A nanobody against a Streptomyces DUF7768 domain-containing protein

The starting design is a nanobody that rests all three CDR loops on a patch of helix, strand and loop in a DUF7768 domain-containing protein from Streptomyces. All structures and binding effects here are computed estimates that experiments would have to confirm. Numbering runs sequentially along each chain, without an antibody scheme.

Target: MIEAKPASPLLVYVACPSRMASRADEFQNVVVEGGHAPLNPFLAFPYPLFEGGPPGRERTLEWCCRLIDICDEVWLFGISAGTLFEVQHLLSRGRRKDLRDFTDVYDDEVETRRFELEQLIAQA

Starting design: QVQLVESGGGSVQAGGSLRLSCAASGSISRFMRMGWYRQAPGKQRELVAAITSSGYLTYADFVKGRFTISRDNAKNTVYLQMNSLKPEDTAVYYCKAIRPSEINEYKLEHYWGQGTQVTVSS

In silico complex, binder last:
């Protein structure tokens, strides 16, 4: 007997540039509509208290990478230095198959930065 | 197999208006992004406008409020209303759509229309 496997709900890290943070609800809805639970670092680590506060950018990125380590997948909604750092972290764990790239859909600046993402993936 | 068919192109005097339509052969509710690109002779293809399934709108800077993108799910059609047309808007206009693959939902399928000519005369 051959049956389709039921979809397993996932915990999904929402990888999104800070310039796109105002669209957090949109990206969370994409994950929810896929049947999964979103983990949005902008809600977990509000900018004034973390990247723009005493912990600073480097410590905040370290915590974001720890969140990625517990998530089942990373869904990428835009390309920036920050999201490239997060993708590099995921790839360093051998987790290329856990990256889902939506930047062609959501990132209006994707054409200017697509090469950076492609180089990162090719070097992994 | 998805087909995108553009219509509504043609010739118009500067300052005039045109409405482009892009009809999809299936329901557009599965498309995550639909949009319009244009290519003038000797130039690279460039984004004009796009709309996501959530209704998020993107316009190129050269549009400057002259164009409006919209979608009609009942008609499976995306429109580009072009007002205050300039000779610089002369180009072939292409519809583009992106949706998840039915075989592997982790892959995106990209579809292009055949293009429709827009000519704006001074």

In CDR1, Met32 lies against the target's Phe102, Val105 and Tyr106, while Arg33 hydrogen-bonds to the target's Val105 backbone and forms a salt bridge with its Asp108. CDR2 reaches the target's Arg23, Glu26, Tyr106 and Asp108, and CDR3 meets its Glu73, Arg100, Asp104 and Val105. Each mutant is compared with the baseline, the best design so far.

We first evaluate T52V+Y56R+Y106R, which is predicted to bind more strongly than the start. Arg56 adds a salt bridge to the target's Glu26. Arg106 trades tyrosine's hydrogen bond with the target's Glu73 for a salt bridge and also bonds to its Lys97 backbone. These gains may outweigh the nearby positive charges of the target's Arg23 and Arg100, and Val52's loss of contact with the target's Tyr106. This mutant becomes the baseline.

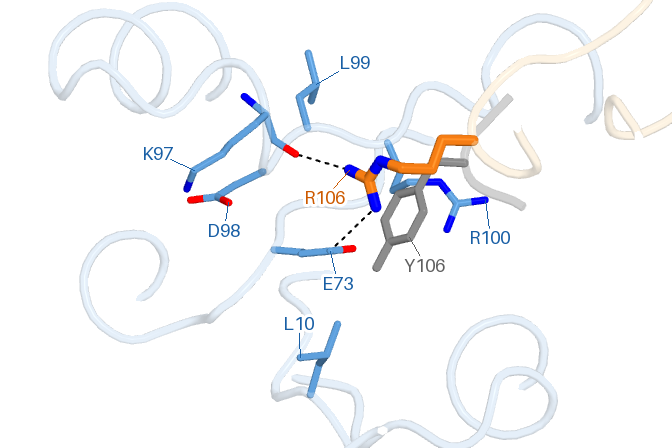
Y106R near the target's Glu73, Lys97 and Arg100, with the old side chain gray, the new one orange and target residues blue. Here and below, any dashes link polar atoms that lie close in one sampled model; the text counts only contacts that most of the models share.

Given R106Y+L108H, the binder is predicted to bind better. Leu108 only grazes the target, whereas His108 lies against its Phe102 and Asp104 and hydrogen-bonds to the latter, as suits a polar ring. The restored Tyr106 hydrogen-bonds to the target's Glu73 without setting a positive charge beside its Arg100. Either could account for the gain, and both are carried forward.

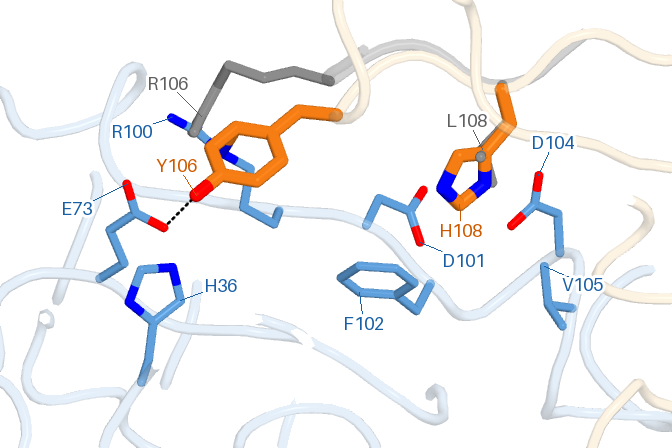
R106Y+L108H with the target's Glu73, Arg100, Phe102 and Asp104.

With R33K+H108L, predicted binding drops sharply. Lys33 keeps arginine's charge but loses the salt bridge to the target's Asp108, and its backbone bond moves from the target's Val105 to Asp104. Arginine's broad tip may be better at spanning separate partners. Leu108 gives up histidine's hydrogen bond and packing, and the binder's Arg56 loses its salt bridge too. The baseline stands.

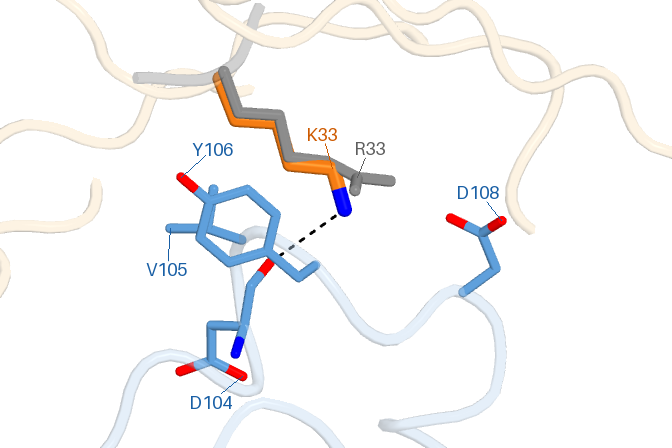
R33K beside the target's Asp104, Val105 and Asp108.

If the binder undergoes T58H+I98V+H108Y, the complex is expected to form far less readily. Larger rings replace Thr58 and His108, which hydrogen-bond to the target's Asp108 and Asp104 respectively, and the lightly touching Ile98 shrinks. Crowding is plausible, but the mutant cannot be placed reliably, so its contacts are unknown.

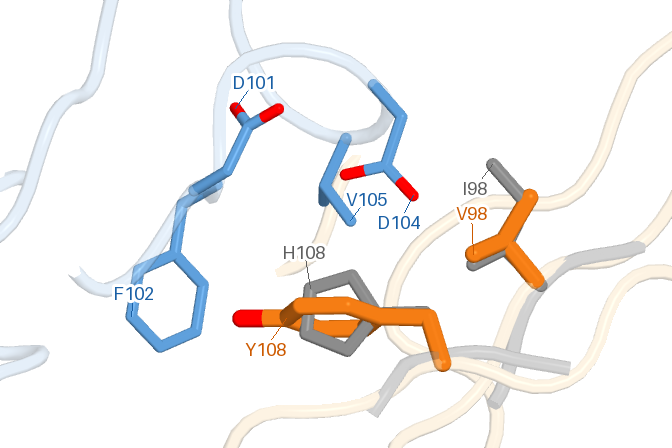
H108Y+I98V near the target's Phe102, Asp104 and Val105, laid onto the baseline's pose.

Next comes Y106K+H108M, predicted to bind more weakly than the baseline. Lys106, like the earlier arginine, pairs with the target's Glu73 and bonds to its Lys97 backbone. Met108 touches the target's Phe102 and Val105 but lacks histidine's bond to Asp104. The new salt bridge seems not to repay what is lost, and the binder's Lys96 also ends up near the target's like-charged Arg114.

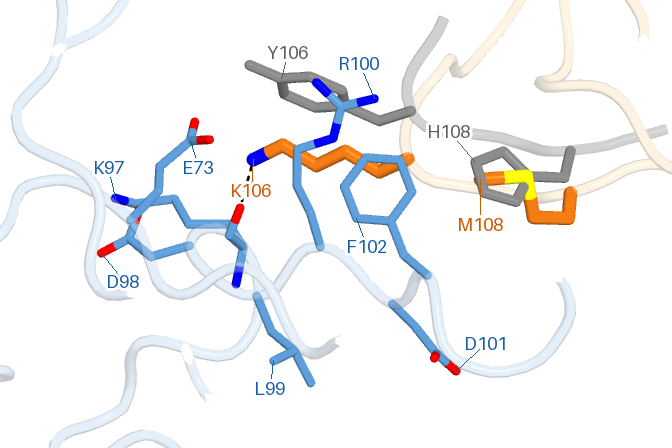
Y106K+H108M with the target's Glu73, Lys97, Arg100 and Phe102.

A binder given S54G+H108N is expected to bind far worse. Gly54 loses serine's light contact with the target's Glu26. Asn108 keeps the hydrogen bond to the target's Asp104 but no longer reaches its Phe102, and the binder's Tyr106 loses its bond to Glu73 on the target. Histidine's ring may matter alongside its polarity, though glycine could also loosen CDR2.

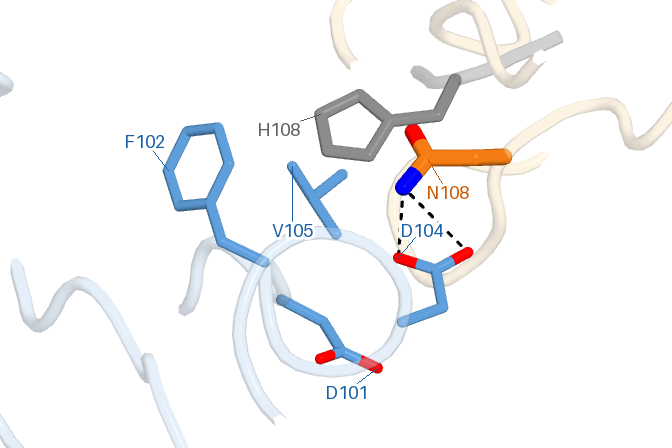
H108N beside the target's Phe102 and Asp104.

Under R33A+T58F, computed binding falls steeply, and no dependable pose emerges. Both original side chains engage the target's Asp108, by salt bridge and hydrogen bond respectively. Neither alanine nor phenylalanine can do so, which would leave that carboxylate without its partners.

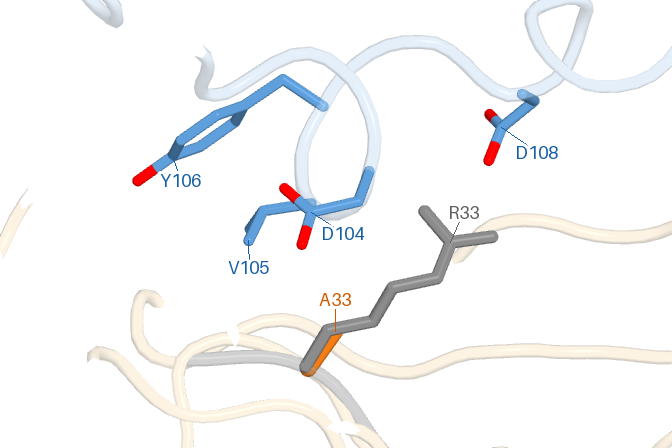
R33A near the target's Val105 and Asp108, laid onto the baseline's pose.

After R33A+T58N+I98T, the complex is predicted to form far less readily. Asparagine could in principle keep Thr58's hydrogen bond to the target's Asp108, but Arg33's charge is gone again, and position 98 turns polar beside the target's Val105. With the placement uncertain, we cannot apportion the loss.

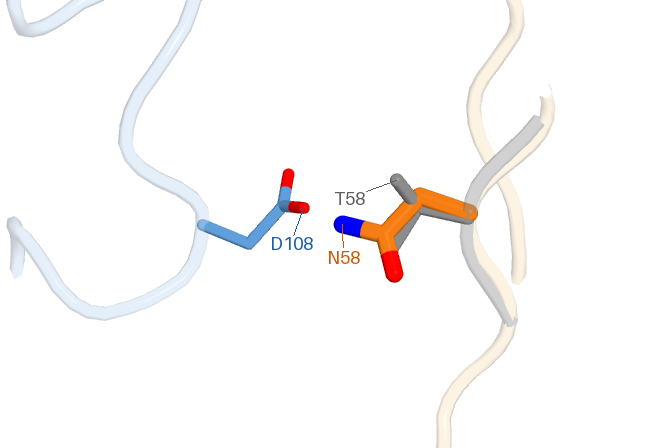
T58N and the target's Asp108, laid onto the baseline's pose.

We now evaluate R56Q+Y106G, modelled as binding about as strongly as the baseline. Gln56 loses the salt bridge to the target's Glu26 but also the repulsion from its Arg23, which may cancel out. Gly106 loses the bond to the target's Glu73 and most contact with its Arg100, and the contacts do not explain why this costs so little. The baseline is kept.

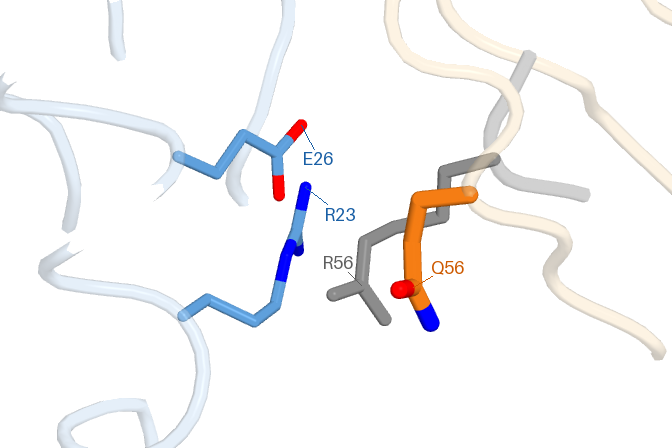
R56Q by the target's Arg23 and Glu26.

If the binder is given T58Y+H108M, it is predicted to bind far worse, with no trustworthy pose. Tyrosine is much bulkier than the threonine beside the target's Asp108, and methionine again removes histidine's bond to the target's Asp104. The earlier Met108 mutant suffers less, which casts suspicion on Tyr58. Neither replacement is kept.

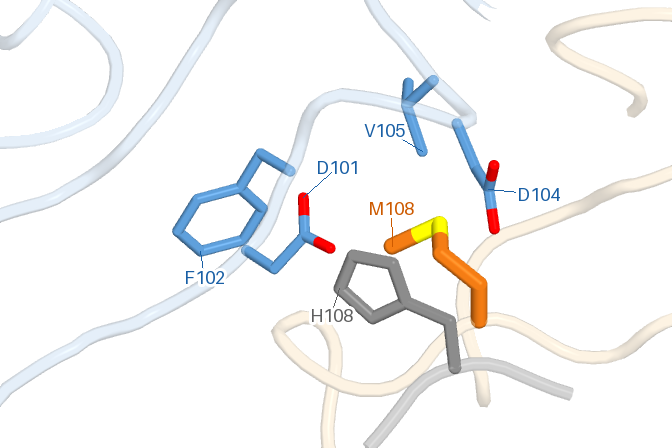
H108M near the target's Phe102, Asp104 and Val105.

With R56Y+P100I, predicted binding goes up. The restored Tyr56 lies against the target's Arg23, surrendering the salt bridge to Glu26 but removing the like charge, and an aromatic face is a good partner for arginine. Ile100 just brushes the target's Arg100, where proline makes no lasting contact, and may also change how CDR3 bends. The pair enters the baseline, with their shares of the gain unresolved.

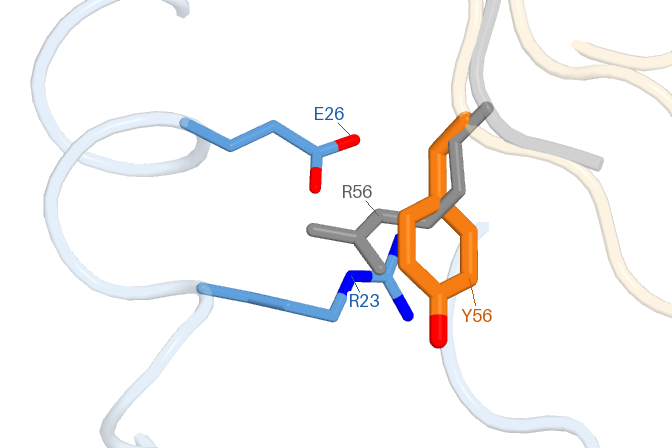
R56Y with the target's Arg23 and Glu26.

If the binder undergoes I98W+Y106F, the complex is expected to form far less readily. Ile98 fits against the target's Asp104 and Val105, where tryptophan may be too large. Phe106 lacks the hydroxyl that bonds to the target's Glu73, but so does the tolerated glycine, making Trp98 the likelier cause. No reliable pose is available to check this.

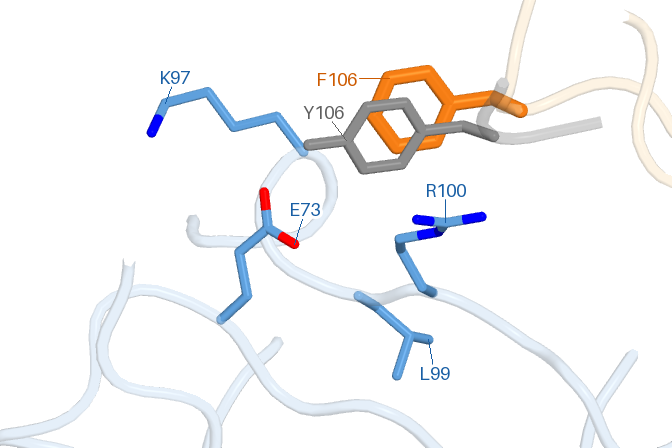
Y106F near the target's Glu73 and Arg100, laid onto the baseline's pose.

Evaluating R30P+N104F+Y106L gives much weaker predicted binding. Binder positions 30 and 104 have no lasting target contact before or after, and Leu106 still touches the target's Arg100 but cannot bond to its Glu73. The binder shifts: Ile100 takes over from Met32 against the target's Phe102, and Glu105 loses its backbone bond to the target's Arg100. Altered loop shapes may be responsible.

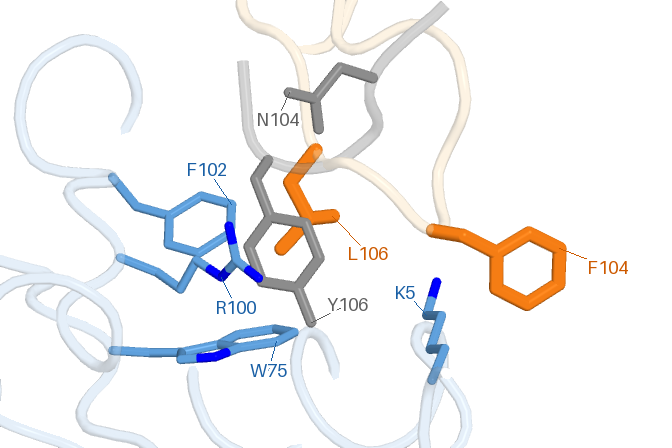
Y106L+N104F near the target's Trp75, Arg100 and Phe102, with the old binder laid onto the new pose.

Given E102Q+I103V, the binder is predicted to bind much as before. Neither CDR3 position holds the target steadily with either side chain, so these mild replacements presumably go unfelt. The baseline stays.

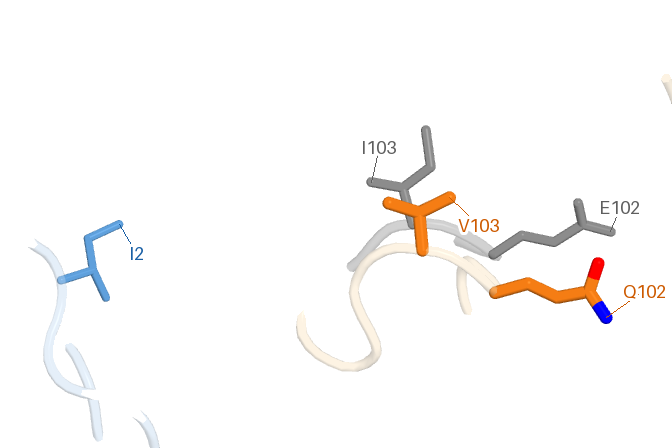
E102Q+I103V with the target's Ile2.

With M32I+R33F, computed binding plunges, and the binder's placement becomes uncertain. Branched isoleucine may not follow methionine's path against the target's Phe102 and Val105. Phenylalanine can make neither arginine's salt bridge to the target's Asp108 nor its bond to the Val105 backbone.

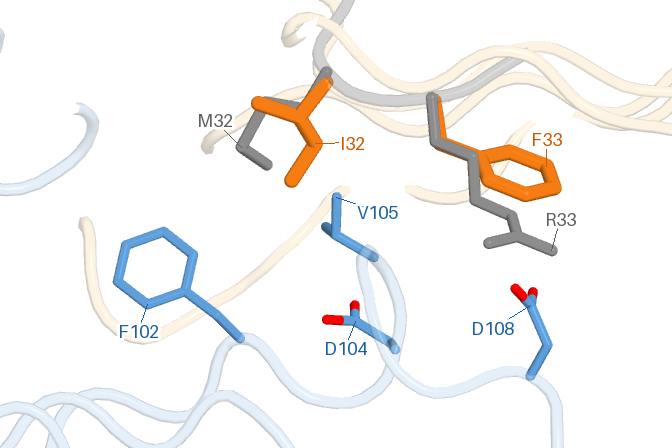
R33F+M32I near the target's Phe102, Val105 and Asp108, laid onto the baseline's pose.

The best design overall differs from the start by T52V+P100I+L108H, with both original tyrosines restored. It is predicted to bind far better, through a confidently modelled interface.

Final design: QVQLVESGGGSVQAGGSLRLSCAASGSISRFMRMGWYRQAPGKQRELVAAIVSSGYLTYADFVKGRFTISRDNAKNTVYLQMNSLKPEDTAVYYCKAIRISEINEYKHEHYWGQGTQVTVSS

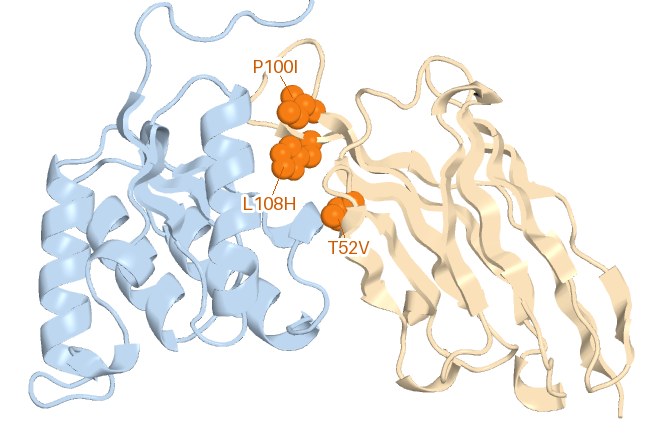
The final complex, target pale blue and binder pale orange, with side chains that differ from the start as orange spheres.

The predictions favor a binder that satisfies the target's aspartates while covering the hydrophobic surface beside them. The target's Asp108 is served by the binder's Arg33 and small, polar Thr58, and its Asp104 by His108 and His110, with His108 also resting on the target's Phe102. Met32 and Ile98 supply nonpolar side chains of moderate size against the target's Val105. Uncharged tyrosines at binder positions 56 and 106 suit the target's Arg23 and Arg100, though these positions appear more forgiving. The predictions argue against replacing Arg33, even with lysine, giving up His108, or putting bulky rings at 58 or 98. Since every mutant combines replacements, these preferences remain inferences.